# A minibinder interface with a cyclophilin-like protein

## The starting interface

The starting design is a 93-residue minibinder that rests its third and fourth helices against strands, loops and a helical segment of its target, a cyclophilin TM1367-like domain-containing protein from Nitrososphaerota. All structures and effects on binding described here come from calculation, not experiment.

Target sequence: MKRIINVVFLDLDNKNVRIELNDALSPKTFKAILDNLPVEVSINKWGEELYTDRTTIAVGQEDNAKTEVNELDVAYWPEGNALCLFYGPTPISKNGKIITYSPVNIIGKIVDSSNKDDILNQIKERAKVIIGKSI

Starting design: SREKRRLLEKARRLAKELKALAEDPSTPKETILEKARELLKILEKAAPKRVADALLARIELLEKDSSPKTYKKFRDSQEMLIIVIEFELEALN

Predicted complex (target, then binder):
């Protein structure tokens, strides 16, 4: 099953990141996210990972959790109750692999990365976002 | 900066101590939590927010649960923390 959600950056002229969620790897997380949208939260930068502050989404680590992810993966960090957007390498990434700080539940992909550099350059440390099914 | 290096070196020592304390079944949980909170204060000053956020999440879990699985996850998080601190120290050279 697939669903489109959006991350709208309130401080960046309402720039919008479109994400396609799917339930292939983390079906409990897929459901938990959709049941708890919309969320309004700050998002933080760590290398080319964006990760939210703690959200109201609550779900445990799933069996297919990963510590290596692909470019444009979207994941959920259970212990921090956070959505993670992996535009590229984190500071600990190596050998062409994107390495996560903690295991994450993979839940989808960023659909369009054409504004990646614009978004990453404008976020110094954190930004305010609304995450929802429709904008 | 030399102050950031000093703080990161202290954080590395504390993370190694915490891993060892959490491996020793005779260590009281509050001893581990007290030292972890000291480490958190240092990371908030000298390390990326991601690292501090991760340690805080582990402290909160350990406050609520004393299972062997939770202790193992705490020890593993100290190993990752040491790796990240060493990367930060190398970047200062």
């Amino acid at each position: 099953m697939k669903r489109i959600i959006n991350v709208v950056f309130l401080d960046l002229d309402n720039k919008n990141v479109r994400i396609e969620l799917n339930d292939a790897l983390s079906p409990k997380t897929f459901k938990a996210i959709l049941d708890n949208l919309p969320v309004e939260v700050s998002i933080n930068k760590w290398g080319e990972e964006l990760y939210t502050d703690r959200t109201t989404i609550a779900v445990g680590q799933e069996d297919n959790a990963k510590t290596e992810v692909n470019e444009l993966d979207v994941a959920y960090w259970p212990e921090g109750n956070a959505l993670c957007l992996f535009y590229g390498p984190t500071p600990i990434s190596k050998n062409g692999k994107i390495i996560t700080y903690s295991p994450v539940n993979i839940i989808g992909k960023i659909v369009d990365s054409s504004n990646k550099d614009d978004i990453l350059n404008q976020i110094k440390e954190r930004a305010k976002v609304i995450i929802g099914k429709s904008i | 900066s030399r102050e950031k290096r000093r703080l990161l070196e202290k954080a590395r020592r504390l993370a190694k101590e915490l891993k060892a304390l959490a491996e020793d079944p005779s260590t009281p949980k509050e001893t581990i939590l007290e030292k972890a909170r000291e480490l958190l204060k240092i990371l908030e000053k000298a390390a990326p927010k991601r690292v501090a956020d991760a340690l805080l999440a582990r402290i909160e879990l350990l406050e609520k649960d004393s299972s062997p699985k939770t202790y193992k996850k705490f020890r593993d998080s100290q190993e990752m923390l040491i790796i990240v601190i060493e990367f930060e120290l190398e970047a200062l050279n």

On binder helix 3, Arg50 lies against target Trp46, Tyr51, Trp77 and Tyr101. Binder Ala57 and Arg58 meet target Glu79, while binder Glu60 forms a salt bridge with target Arg54. From helix 4, Met80 and Val84 reach target Tyr101.

## Helix 3 and the preceding loop

The first variant combines p.Arg50Val and p.Ala54Ile in the binder, and the predicted effect is strongly negative. Besides its aromatic contacts, Arg50 makes a salt bridge with target Glu49 and a backbone hydrogen bond to target Tyr51, while Ala54 sits against target Trp77 and Tyr101. The variant cannot be placed reliably. Valine lacks arginine's reach and charge, and isoleucine adds bulk, so either could be responsible.

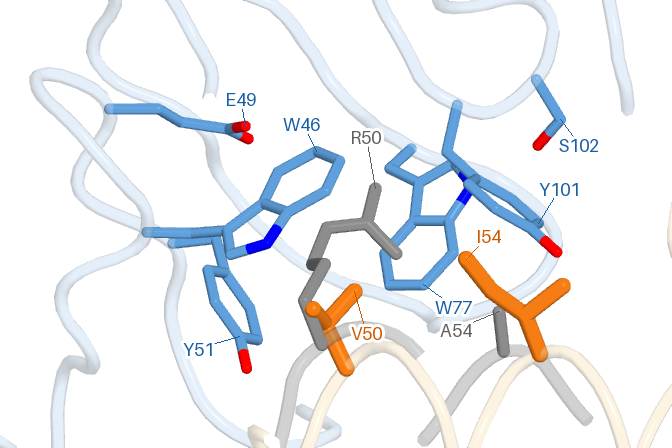
Replacements p.Arg50Val and p.Ala54Ile, with old side chains gray, new ones orange, and target Trp46, Glu49, Tyr51, Trp77, Tyr101 and Ser102 blue. Each close-up shows one of several predicted models, with close polar atoms joined by dashes; the description keeps to bonds found in a majority of the models.

With p.Ala54Leu alone, computed binding goes down sharply. Alanine's methyl group fits against target Trp77 and Tyr101, whereas leucine yields no dependable binding arrangement. The space between the helix and these rings is probably too tight for a large side chain.

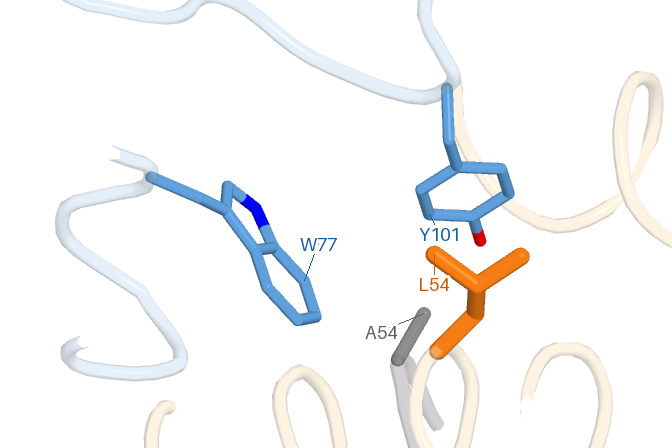
Replacement p.Ala54Leu beside target Trp77 and Tyr101.

The loop replacement p.Pro48Trp is strongly disfavored by the calculation. Proline rests on target Trp46, but tryptophan finds no consistent partner despite its size. Losing proline's backbone rigidity may also unsettle the approach to helix 3.

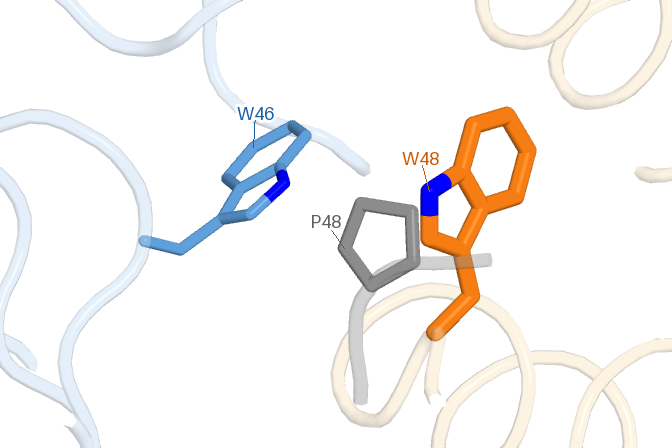
Replacement p.Pro48Trp with target Trp46.

Pairing p.Lys49Glu with p.Ala57Gly gives a much poorer predicted binder. Lys49 contacts target Asn44 and forms a salt bridge with target Asp53, though it also lies near the like-charged target Arg126; Ala57 meets target Glu79. No trustworthy complex emerges for the variant. Glutamate could repel target Asp53, and glycine could loosen the helix, but their effects cannot be separated.

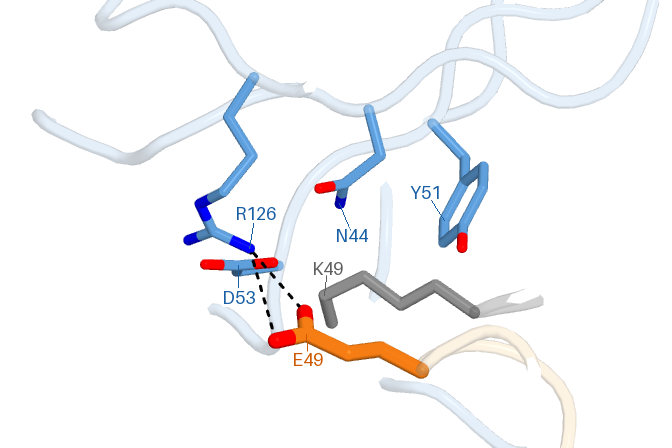
Replacement p.Lys49Glu among target Asn44, Tyr51, Asp53 and Arg126.

## Helix 4 near target Ile92, with sites on helix 3

Still on the starting design, p.Phe87Lys is predicted to be helpful. Phenylalanine only grazes target Pro91, whereas lysine lies against target Ile92, and binder Asp53 gains contact with target Trp77. Lysine's flexible hydrocarbon stem may suit this loop while leaving its charge in water. This variant becomes the best design so far.

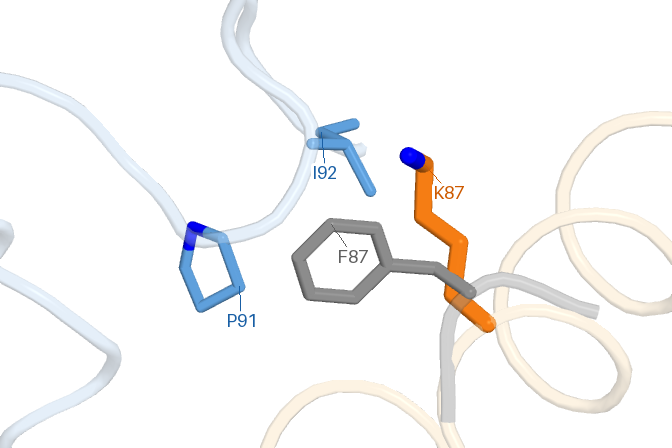
Replacement p.Phe87Lys beside target Pro91 and Ile92.

Adding p.Val84Ala is predicted to be harmless, with no clear gain. Valine's packing against target Tyr101 gives way to marginal contact with that ring and target Ile92, and binder Lys87 loses its hold on Ile92. That packing appears dispensable, but the variant is not adopted.

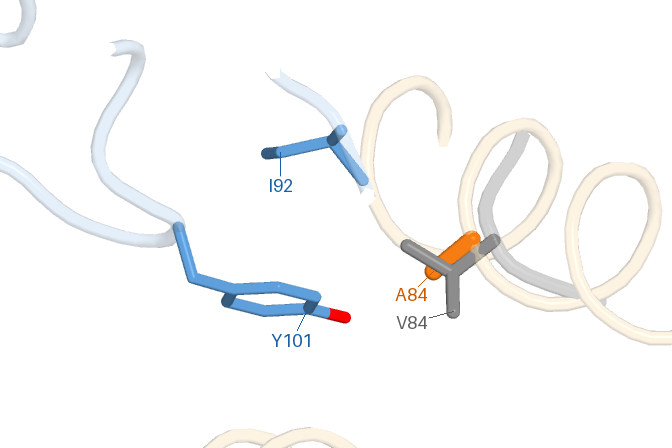
Replacement p.Val84Ala with target Ile92 and Tyr101.

Computed binding goes down steeply when p.Val84Ile accompanies p.Lys87Phe. Isoleucine reaches target Ile92 as well as Tyr101, and position 87 shifts from target Ile92 to Pro91, but binder Val51 loses contact with target Tyr101. Restoring phenylalanine undoes the earlier gain, and extra bulk at position 84 may add to the cost.

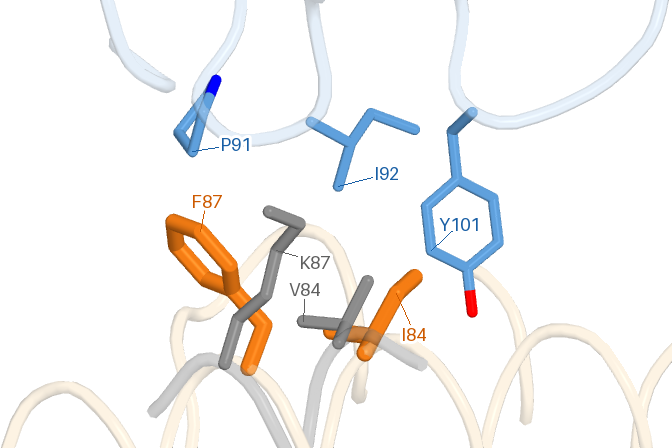
Replacements p.Val84Ile and p.Lys87Phe near target Pro91, Ile92 and Tyr101.

For p.Lys49Leu with p.Lys87Asn, the predicted effect is negative. Leucine lies against target Glu125 and Arg126, giving up the contact with target Asn44 and the salt bridge with target Asp53. Asparagine only brushes target Pro91 and Ile92, and binder Asp53 parts from target Trp77. Either replacement could account for the decline.

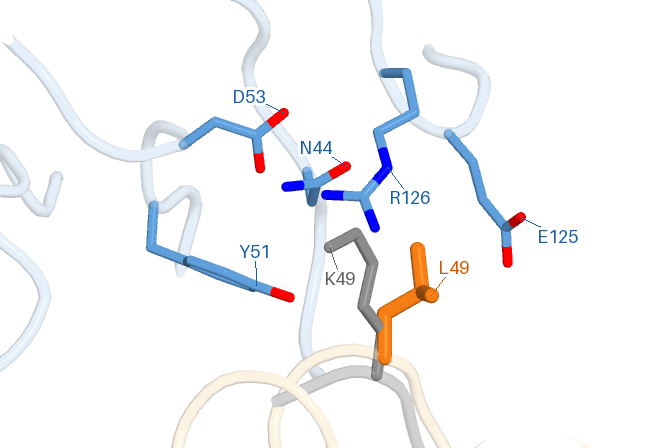
Replacement p.Lys49Leu among target Asn44, Tyr51, Asp53, Glu125 and Arg126.

The replacement p.Leu55His leaves computed binding about the same and is not kept. Neither side chain makes lasting contact with the target, which may explain why this helix 3 position tolerates a more polar residue.

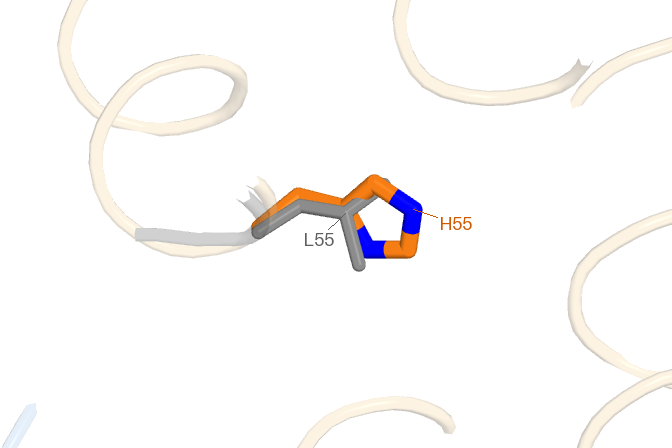
Replacement p.Leu55His, with no target residue near enough to be drawn.

The variant carrying p.Val84Leu is a far poorer predicted binder. Leucine still meets target Tyr101, and binder Lys87 gains a hydrogen bond to the backbone of target Pro91. However, binder Val51 and Met80 both lose Tyr101, and binder Asp53 loses target Trp77. Since alanine is tolerated here, the likely problem is crowding that displaces neighboring side chains.

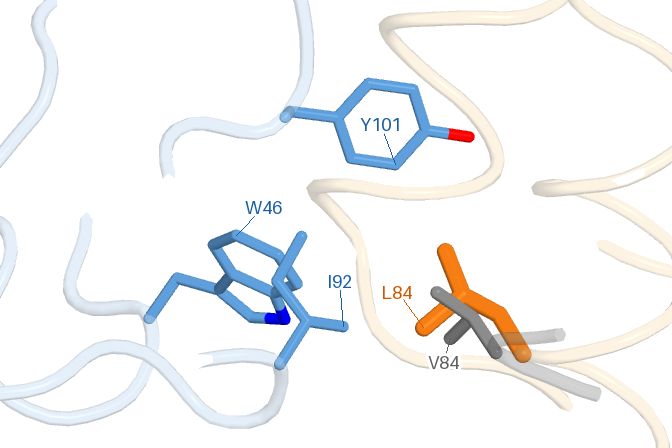
Replacement p.Val84Leu near target Trp46, Ile92 and Tyr101.

Together, p.Leu55His and p.Val84Ala are favored by the calculation. Position 55 remains without a regular target partner, and alanine merely skims target Ile92 and Tyr101 where valine rests on the ring. Each replacement alone is neutral on the same background, and the contacts do not explain their joint benefit. Both join Lys87 in the best design so far.

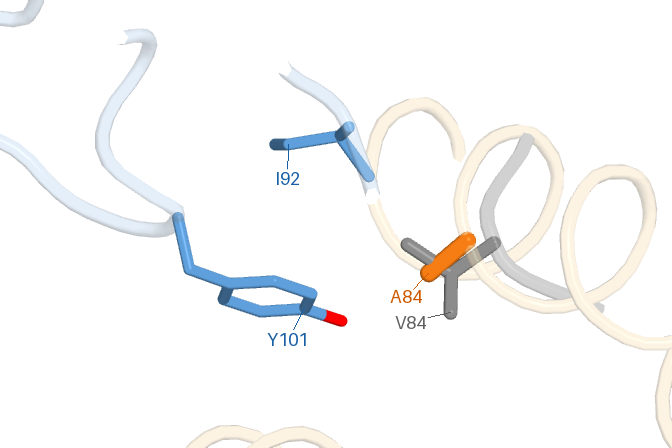
Replacement p.Val84Ala beside target Ile92 and Tyr101.

## Side chains facing target Glu79 and Tyr101

With p.Arg58Met, computed binding goes up. Methionine keeps arginine's packing against target Glu79 without the salt bridge, which binder Lys73 now supplies. Binder Ala57 gains contact with target Trp77 as binder Asp53 loses it, and binder Lys49 no longer pairs with target Asp53. An uncharged side chain may suit this site because a nearby lysine can satisfy the glutamate. Met58 is carried forward.

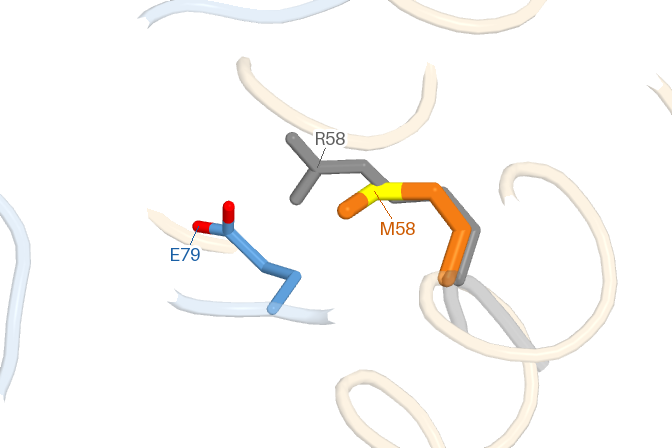
Replacement p.Arg58Met with target Glu79.

On this background, p.Val51Met is predicted to be harmful. Both side chains contact target Tyr101. Binder Lys49 regains its salt bridge with target Asp53, but the binder's own Asp53 also comes close to that negative charge. The longer methionine may shift helix 3 into a less favorable position.

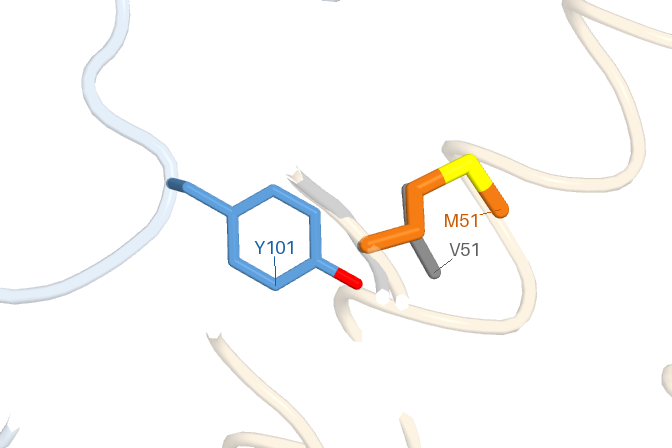
Replacement p.Val51Met beside target Tyr101.

The calculation strongly disfavors p.Leu81Phe. Leucine scarcely reaches target Tyr101, whereas phenylalanine lies against it, and the salt bridge from binder Lys49 to target Asp53 returns. These added contacts do not explain the loss, although the rigid ring may strain the surrounding packing.

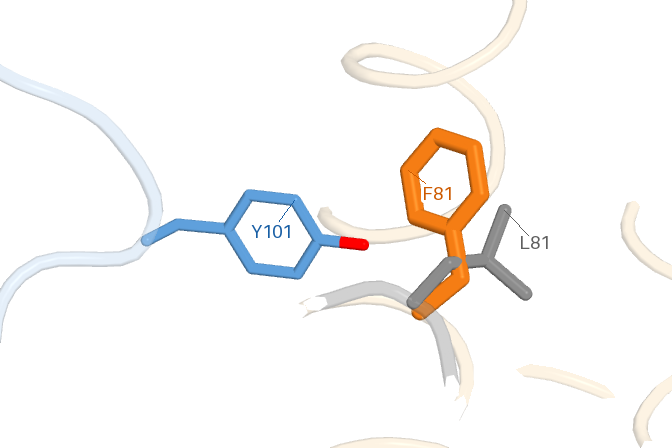
Replacement p.Leu81Phe with target Tyr101.

The predicted effect of p.Met58Leu is neutral. Leucine rests against target Glu79 as methionine does, suggesting that either nonpolar side chain can serve here. The best design so far retains methionine.

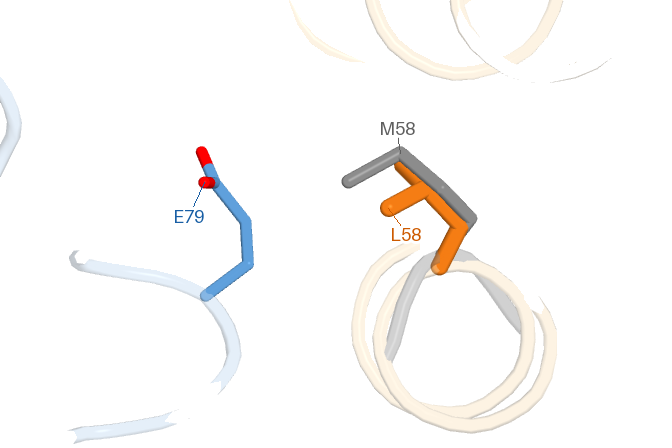
Replacement p.Met58Leu beside target Glu79.

Combining p.Val51Met with p.Met58Leu produces a poorer predicted binder. The binder sits differently: position 51 now has only glancing contact with target Tyr101, and position 58 moves from target Glu79 to Ile92. The single replacements point to Met51 as the more likely cause.

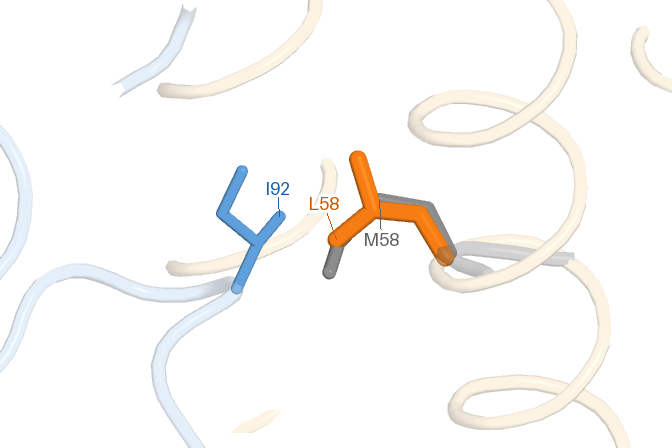
Replacement p.Met58Leu near target Ile92, with the old binder laid onto the new pose.

Computed binding is essentially unchanged by p.Met80Val together with p.Lys87Phe. Valine keeps methionine's contact with target Tyr101 but not with Ile92. Phenylalanine settles against target Pro91, whereas lysine on this background hardly reaches Pro91 or Ile92. Binder Lys49 recovers its salt bridge with target Asp53, while binder Asp53 loses its packing against target Tyr51. Gains and losses may cancel, and neither replacement is kept.

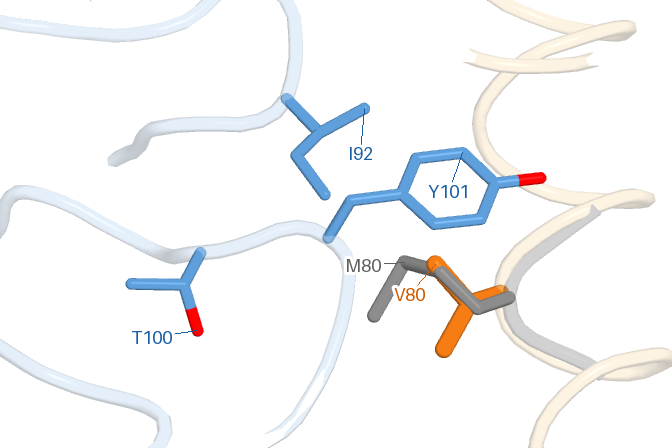
Replacement p.Met80Val among target Ile92, Thr100 and Tyr101.

## The whole interface

The best design overall carries p.Leu55His, p.Arg58Met, p.Val84Ala and p.Phe87Lys. It is a far better predicted binder than the starting design, and its interface is modelled with confidence.

Final design: SREKRRLLEKARRLAKELKALAEDPSTPKETILEKARELLKILEKAAPKRVADAHLAMIELLEKDSSPKTYKKFRDSQEMLIIAIEKELEALN

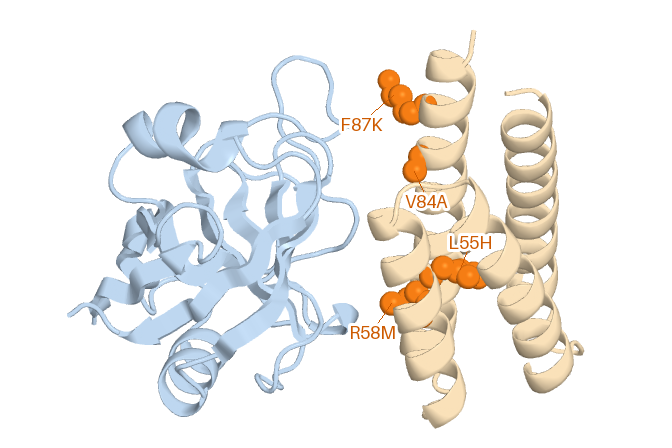
The final complex, with the target pale blue, the binder pale orange, and side chains that differ from the start as orange spheres.

The predictions favor a helix 3 that fits closely against the target's aromatic surface. Binder Arg50 spans the rings and pairs with target Glu49, supported by a compact valine at position 51 and a small alanine at 54. Near target Glu79, methionine or leucine suits binder position 58, with Ala57 alongside and Lys73 supplying the countercharge. Binder Lys49, Asp53 and Glu60 meet target Asn44, Tyr51 and Arg54, respectively, although their individual contributions are not isolated.

On helix 4, Met80 covers target Ile92 and Tyr101, and the calculation prefers modest bulk nearby: leucine over phenylalanine at binder position 81, and a small residue at 84, best as alanine paired with His55. Lysine is favored at 87 on the starting design, though phenylalanine is tolerated alongside Val80. The predictions argue against exchanging binder Pro48 for tryptophan and, most consistently, against enlarging binder positions 51, 54, 81 or 84 around target Tyr101, even when the larger side chain adds a contact.